Predicted effects of edits to an antibody Fv against a cullin neddylation domain-containing protein

Target, the cullin neddylation domain-containing protein from Digenea (the sequence may be one domain of it): MPLTPENQVQSITVKESEPERQETRARADENRRYVIEATIVRVMKARKTLGHGQLVVEVIEQLKSRFVPTPVMIKQRIESLIEREFLARMEDDRRVYRYLA

Starting binder, an antibody Fv given as VH and VL: VH: DVQLQESGPSLVKPSQTLSLTCSVTGDSVTGKSWSWIRKFPGNRLEYMGYVRTSGSPYYNPSLKSRISITRDTSKNQYYLDLNSVTTEDTATYYCANVGGVYWGQGTLVTVSA VL: DIVLTQSPATLSVTPGNSVSLSCRASQSIVPFLHWYQQKSHESPRLLIKFADVAMSGIPSRFSGSGSGTDFTLSINSVETEDFGMYFCQQGVAKPFTFGGGTKLEIK

Every structure and every binding effect described here was computed, and nothing was measured. Whether any of these designs binds in reality is unknown. Residues are numbered sequentially along each chain, so the numbers do not follow an antibody numbering scheme.

The site on the target combines helical residues from Glu30 to Lys45 and from Leu81 to Arg84 with the loop residues Glu85 and Phe86, Tyr99 on a strand, and Leu100 and Ala101 just after it. Its chemistry is mixed. Ala38, Val41, Leu81 and Phe86 offer apolar surface, Glu30, Glu37, Glu83 and Glu85 are acidic, and Arg42, Lys45 and Arg84 are basic. In the starting model, VH worked mainly on the stretch from Glu83 to Glu85. VL covered the helix from Tyr34 to Lys45, along with Phe86 and the residues from Tyr99 to Ala101. VL Phe32 had the widest set of apolar contacts, and VH Arg52 formed a salt bridge with the target's Glu83.

Each mutant below was built on the best design so far and compared with it.

1. P31L in CDR-L1 of VL was tried, and binding to the target was predicted to rise, so this mutant became the best design so far. Pro31 had packed against the target's Ala38 and Val41; Leu31 kept only Ala38. Next to it, VL Val30 gave up a backbone hydrogen bond to Tyr34 but now packed on Tyr34 and Ala38. A hydrogen bond from VL Ser28 to Tyr34 was also lost. The contact list does not clearly account for the gain, though leucine's larger apolar side chain may suit this helix surface.

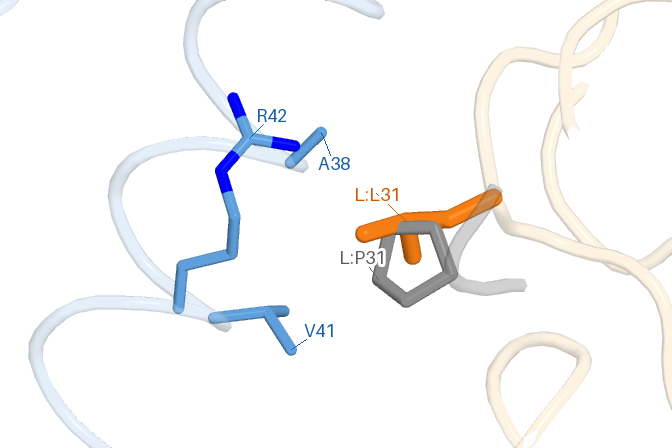
Close-up of VL P31L, with the old side chain in gray, the new one in orange and the target's Ala38, Val41 and Arg42 in blue. These views use one predicted model apiece and draw its polar contacts as dashes; some don't hold up in repeat predictions, and the text doesn't count them.

2. Judged against the best design so far, F96L in CDR-L3 of VL was predicted to confer far weaker binding, and it was dropped. Phe96 had packed on the target's Arg84, and with leucine there the model no longer settled on a reliable arrangement. Leucine is apolar too, so the likely loss is the flat aromatic ring, which can stack favorably against an arginine.

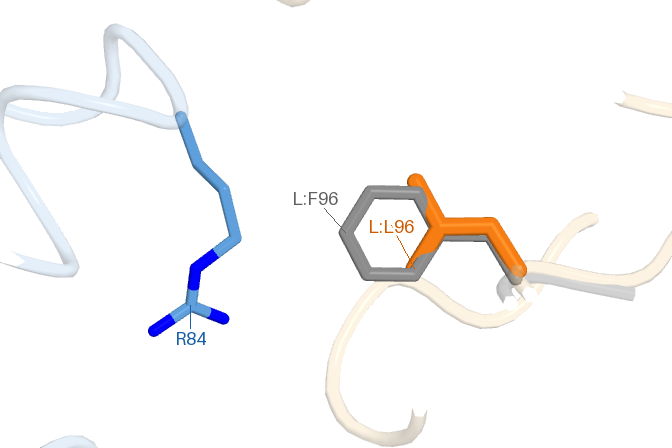
Close-up of VL F96L beside the target's Arg84.

3. Following V30E in CDR-L1 of VL, predicted binding to the target was reduced, and the edit was not kept. Val30 had packed on the target's Tyr34 and Ala38. Glu30 held both contacts and added Val35, while VL Gln27 gained a hydrogen bond to the target's Arg27. On paper the interface had grown, so the contacts do not explain the loss.

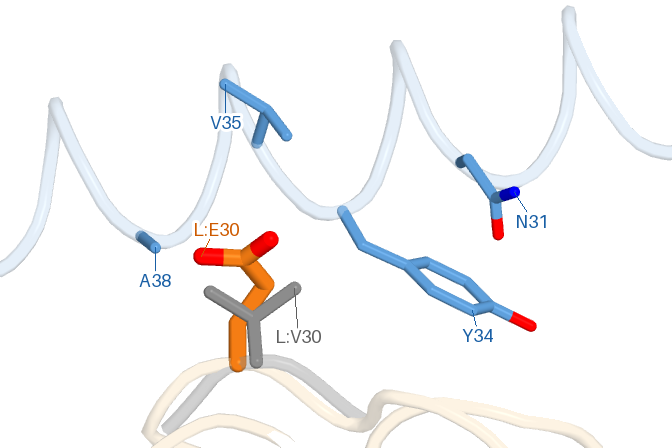
Close-up of VL V30E with the target's Asn31, Tyr34, Val35 and Ala38.

4. F50Y in CDR-L2 of VL was tried, and binding to the target was predicted to drop; the best design so far stood. Phe50 had packed on the target's Val41, Phe86 and Tyr99, and Tyr50 touched the same three residues. VL Leu31 also picked up Arg42. With the packing retained, the added hydroxyl is the obvious difference, and it may be poorly suited to such largely apolar surroundings.

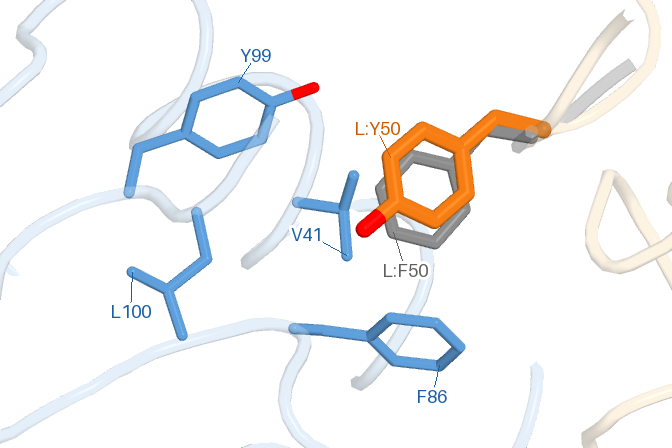
Close-up of VL F50Y with the target's Val41, Phe86, Tyr99 and Leu100.

5. Judged against the best design so far, V98E in CDR-H3 of VH was predicted to confer far weaker binding, and it was set aside. Val98 had packed on the target's Arg84. A glutamate might have been expected to pair with that arginine, yet the model found no dependable placement for the mutant. The neighboring Glu83 and Glu85 are a plausible reason, since they would repel another negative charge.

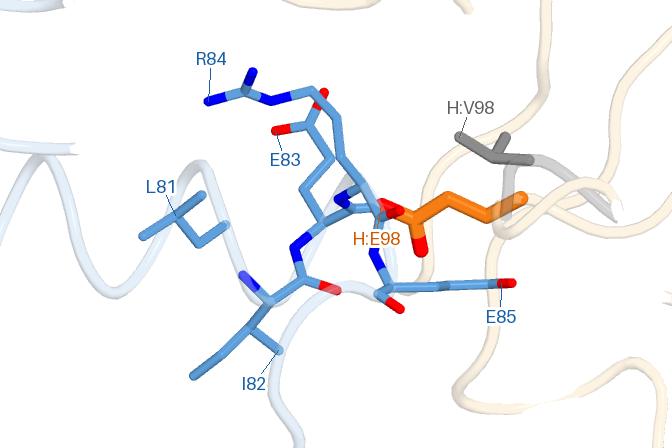
Close-up of VH V98E, laid onto the earlier design's pose, with the target's Leu81, Ile82, Glu83, Arg84 and Glu85.

6. Following F32L in CDR-L1 of VL, predicted binding to the target was greatly reduced, and Phe32 stayed. That phenylalanine had packed on the target's Glu37, Ala38, Val41, Leu81 and Phe86, more residues than any other VL side chain reached. With leucine the predicted complex became uncertain. Leucine is still apolar, so the loss probably reflects its smaller size and missing ring.

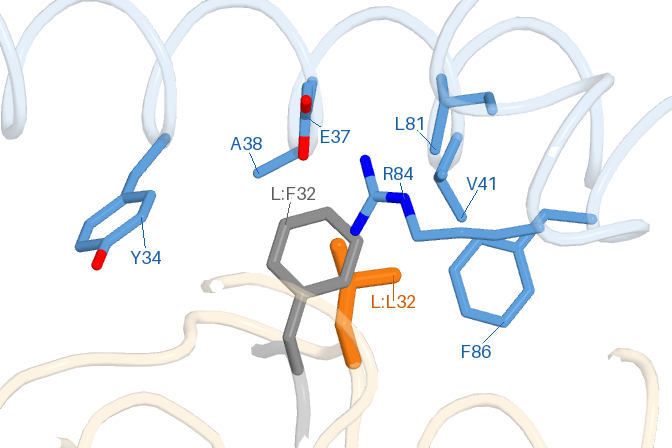
Close-up of VL F32L with the target's Tyr34, Glu37, Ala38, Val41, Leu81, Arg84 and Phe86.

7. N97K in CDR-H3 of VH was tried, and binding to the target was predicted to drop sharply, so the edit was not carried forward. Asn97 had made a hydrogen bond to the target's Glu85. Lysine carries the opposite charge to that glutamate and might have looked like an upgrade, but the model could not position the mutant with any certainty. The contacts give no clear reason.

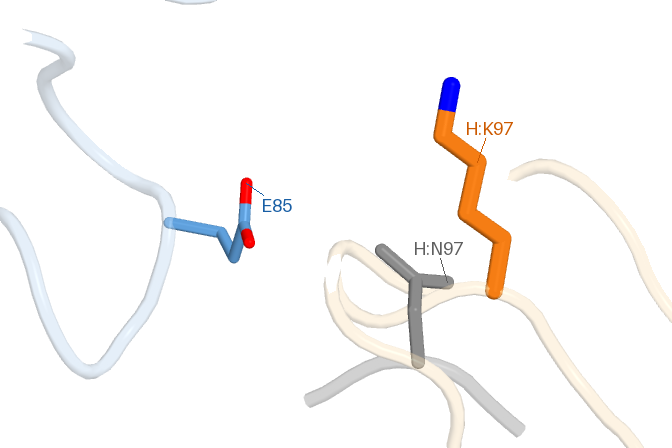
Close-up of VH N97K beside the target's Glu85.

8. Judged against the best design so far, the VL double mutant L31Q/F50V was predicted to confer diminished binding, and neither edit was kept. In CDR-L1, Leu31 had packed on the target's Ala38, whereas Gln31 made only marginal contact with Ala38 and Arg42. In CDR-L2, Phe50 had covered Val41, Phe86 and Tyr99, and Val50 reached only Phe86. Both positions lost apolar contact, which may explain the result, but the pair cannot show how much each contributed.

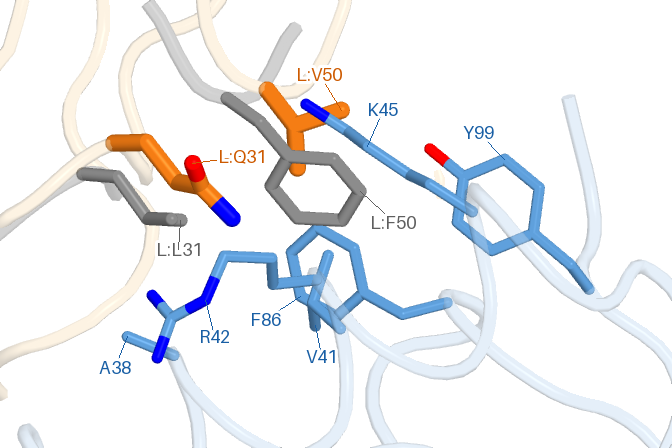
Close-up of VL L31Q and F50V with the target's Ala38, Val41, Arg42, Lys45, Phe86 and Tyr99.

9. Following L31V in CDR-L1 of VL, predicted binding to the target was reduced, and Leu31 was retained. Leucine had packed on the target's Ala38; the shorter valine only grazed it. VL Gln27 gained hydrogen bonds to the target's Arg27 and Glu30, but these did not rescue the mutant. Size is the likely issue, because valine is just as apolar in character but smaller.

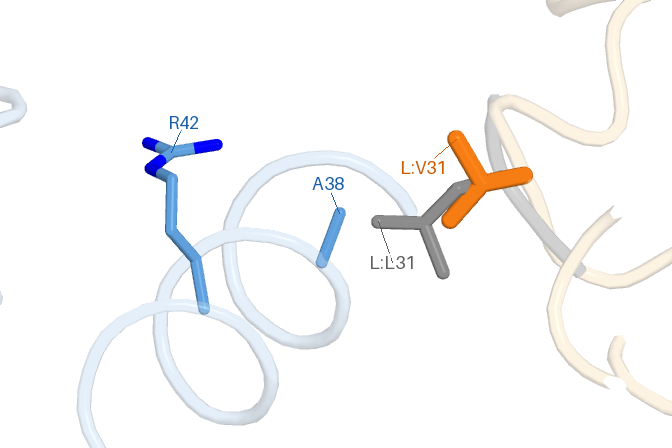
Close-up of VL L31V with the target's Ala38 and Arg42.

10. The double mutant K32I in CDR-H1 of VH with F32W in CDR-L1 of VL was tried, and binding to the target was predicted to drop sharply; both edits were discarded. VH Lys32 had packed on the target's Glu85, an oppositely charged neighbor that isoleucine cannot match. VL Phe32 had packed on Glu37, Ala38, Val41, Leu81 and Phe86, where tryptophan is bulkier. Neither new side chain was placed reliably, and the two effects cannot be separated.

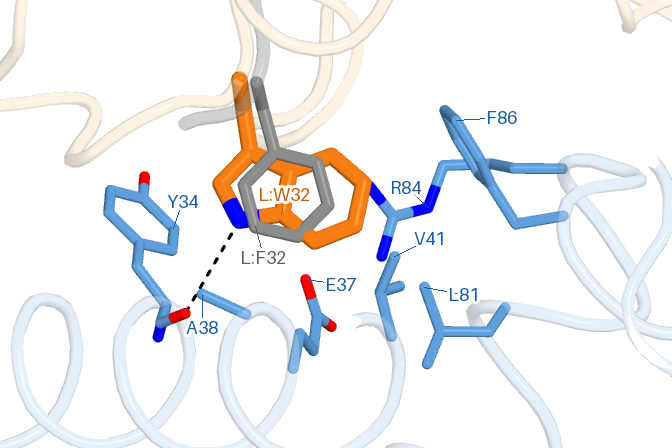
Close-up of VL F32W with the target's Tyr34, Glu37, Ala38, Val41, Leu81, Arg84 and Phe86.

11. Judged against the best design so far, F32I in CDR-L1 of VL was predicted to confer far weaker binding, and it went no further. The phenylalanine being replaced had packed on the target's Glu37, Ala38, Val41, Leu81 and Phe86. Isoleucine left the model without a trustworthy complex. It is apolar but smaller and not aromatic, so it probably fills this surface less well.

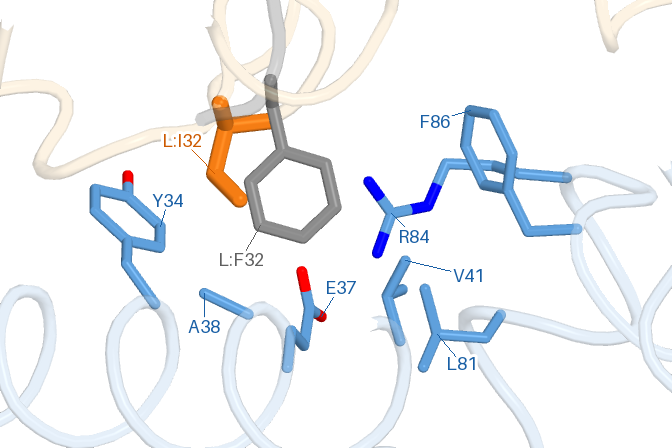
Close-up of VL F32I with the target's Tyr34, Glu37, Ala38, Val41, Leu81, Arg84 and Phe86.

12. Following V30G in CDR-L1 of VL, predicted binding to the target was greatly reduced, and Val30 remained. The valine had packed on the target's Tyr34 and Ala38. Glycine has no side chain to make such contacts, which is the simplest likely reason, and the predicted arrangement of the mutant was not dependable.

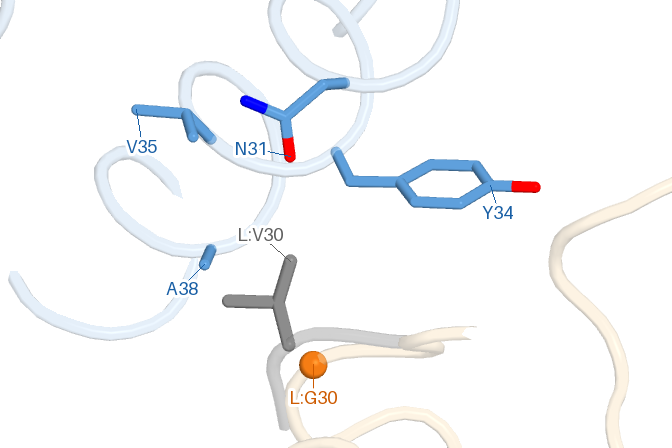
Close-up of VL V30G with the target's Asn31, Tyr34, Val35 and Ala38.

13. F32Y in CDR-L1 of VL was tried, and binding to the target was predicted to drop sharply, leaving the best design so far unchanged. Tyrosine keeps the aromatic ring that had packed on the target's Glu37, Ala38, Val41, Leu81 and Phe86, and adds only a hydroxyl. Even so, the model lost confidence in how the chains met. A polar group in this mostly apolar patch is the probable cost.

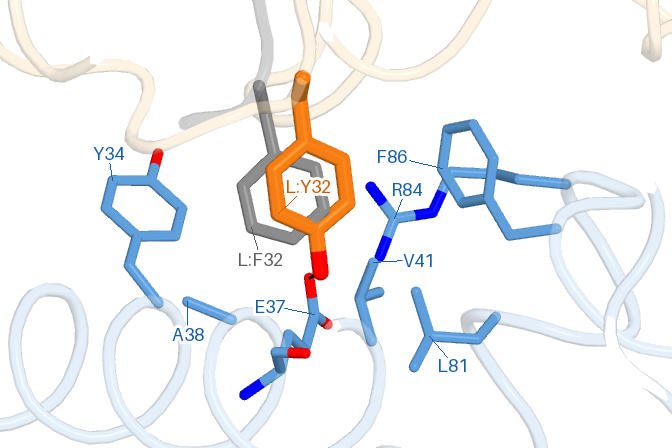
Close-up of VL F32Y with the target's Tyr34, Glu37, Ala38, Val41, Leu81, Arg84 and Phe86.

14. Judged against the best design so far, the double mutant Y50I in CDR-H2 of VH with F32P in CDR-L1 of VL was predicted to confer far weaker binding, and it was rejected. VH Tyr50 had packed on the target's Glu83 and hydrogen bonded to it, and an isoleucine side chain cannot form that bond. VL Phe32 had covered Glu37, Ala38, Val41, Leu81 and Phe86, and proline is smaller and lacks the ring. No firm placement emerged for either edit, and their shares of the loss are unknown.

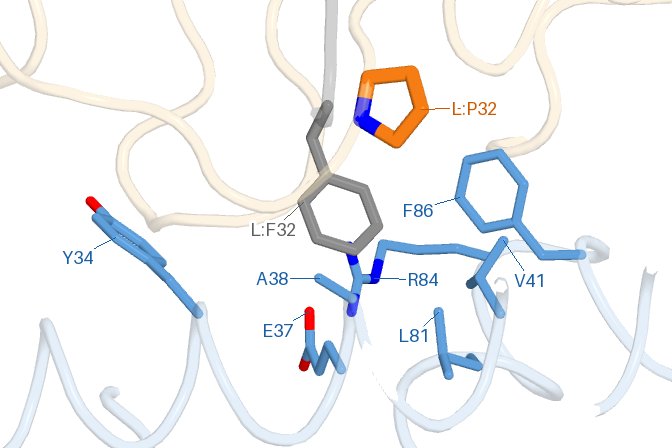
Close-up of VL F32P with the target's Tyr34, Glu37, Ala38, Val41, Leu81, Arg84 and Phe86.

15. Following K49F in the VL framework, predicted binding to the target was greatly reduced, and Lys49 was kept. The lysine side chain had hydrogen bonded to the backbone of the target's Leu100 and packed on Ala101. A phenylalanine side chain cannot replace that hydrogen bond, which probably contributed to the loss, and the mutant's predicted pose was unreliable.

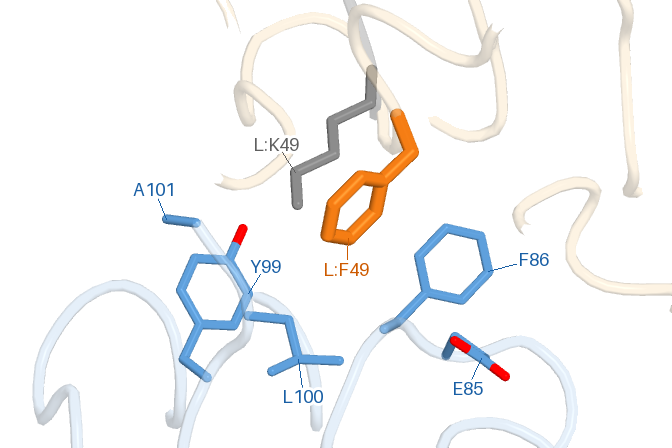
Close-up of VL K49F with the target's Glu85, Phe86, Tyr99, Leu100 and Ala101.

16. V53E in CDR-L2 of VL was tried, and binding to the target was predicted to rise by a large margin, so this mutant became the best design so far. Val53 had only packed on the target's Lys45. Glu53 kept that packing, formed a salt bridge with the same lysine, and both packed on and hydrogen bonded to Tyr99. VL Leu31 gained Arg42, while VL Phe32 lost Phe86. The opposite charges of Glu53 and Lys45 are the likely source of the gain.

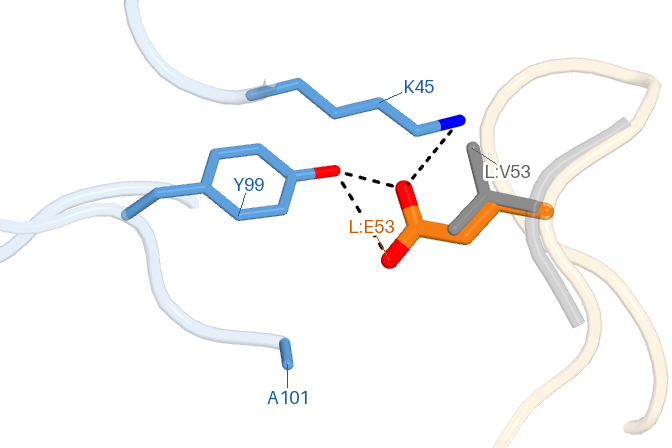
Close-up of VL V53E with the target's Lys45, Tyr99 and Ala101.

17. Judged against the best design so far, the double mutant S33N in CDR-H1 of VH with V30E in CDR-L1 of VL was predicted to confer improved binding, and both edits were carried forward. VH Asn33 repeated Ser33's hydrogen bonds, from its side chain to the backbone of the target's Glu83 and from its own backbone to Glu85. VL Glu30 kept the packing on Tyr34 and Ala38 and added Val35. Elsewhere, VH Val98 gained a backbone hydrogen bond to Glu85, VL Leu31 gained Val41, and VL Phe32 regained Phe86. V30E had lowered predicted binding when tried alone in an earlier background, and nothing here isolates S33N, so the gain belongs to the pair.

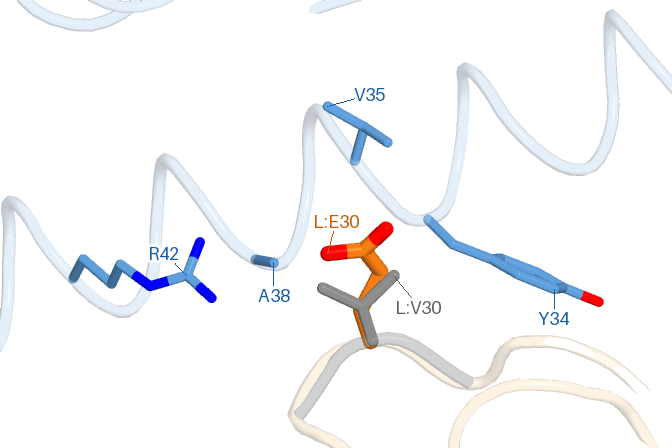
Close-up of VL V30E with the target's Tyr34, Val35, Ala38 and Arg42.

18. Following Q27E in CDR-L1 of VL, predicted binding to the target was greatly reduced, and Gln27 stayed. The glutamine had hydrogen bonded to the target's Glu30. Glutamate put a second negative charge close to that residue, and repulsion between the two is the likely reason for the loss.

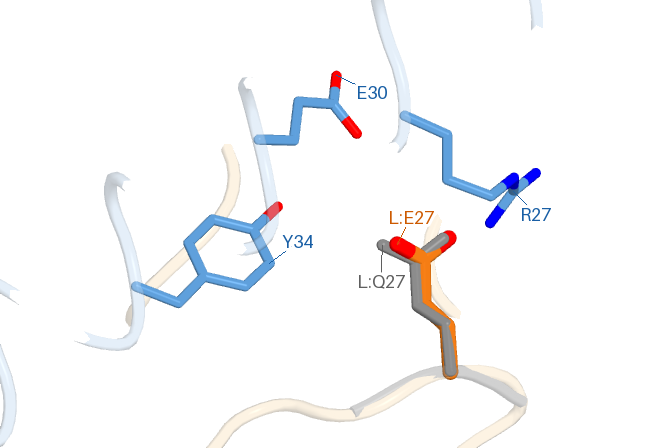
Close-up of VL Q27E with the target's Arg27, Glu30 and Tyr34.

The overall best was therefore the mutant from the seventeenth trial, which carries S33N in VH and V30E/P31L/V53E in VL. It was predicted to bind far better than the starting design, and its modelled interface was confident.

Final design, VH and VL: VH: DVQLQESGPSLVKPSQTLSLTCSVTGDSVTGKNWSWIRKFPGNRLEYMGYVRTSGSPYYNPSLKSRISITRDTSKNQYYLDLNSVTTEDTATYYCANVGGVYWGQGTLVTVSA VL: DIVLTQSPATLSVTPGNSVSLSCRASQSIELFLHWYQQKSHESPRLLIKFADEAMSGIPSRFSGSGSGTDFTLSINSVETEDFGMYFCQQGVAKPFTFGGGTKLEIK

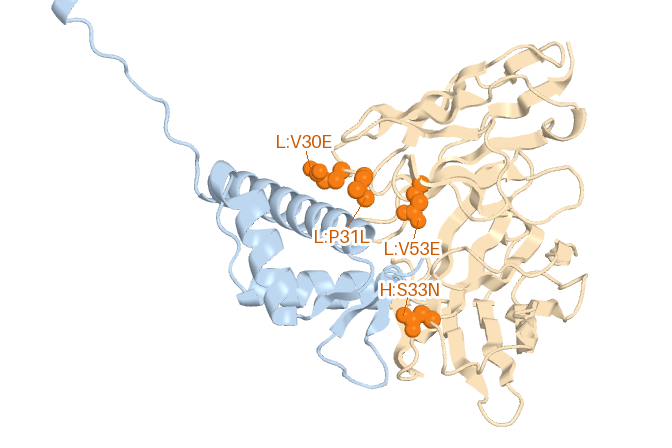
The whole final complex, with the target in pale blue, the binder in pale orange and the side chains that differ from the start as orange spheres.

Taken together, the predictions favor a binder that sets an aromatic, apolar VL center against the target's helix and Phe86, with charged and polar groups matched to the residues around it. VL position 32 calls for phenylalanine. Leucine, isoleucine and tyrosine each failed badly there alone, and tryptophan and proline failed in pairs with other edits. VL position 50 also favors phenylalanine, since tyrosine was worse, as was valine when paired with L31Q. At VL position 31, leucine did better than proline or valine, and glutamine appeared only in that losing pair. VL position 96 wants phenylalanine against Arg84, not leucine.

Charge has to be placed with care. Glutamate at VL position 53, facing Lys45, gave the clearest benefit. Glutamate at VL position 27, near the target's Glu30, or at VH position 98, close to Glu83 and Glu85, was strongly disfavored; glutamine and valine are the better choices there. VL position 49 needs its lysine rather than phenylalanine. VH position 97 favors asparagine over lysine, for reasons the contacts leave open.

Some lessons stay provisional. At VL position 30, glycine was poor, while glutamate lost alone and won later alongside S33N, after V53E was in place, so its value may depend on context. VH Lys32 and Tyr50 both contact the acidic stretch and seem worth keeping, but they were changed only together with VL Phe32. The salt bridges from VH Arg52 and VL Lys94 to Glu83, and from VL Asp52 to Lys45, were never tested by an edit; their matched charges make them sensible to preserve.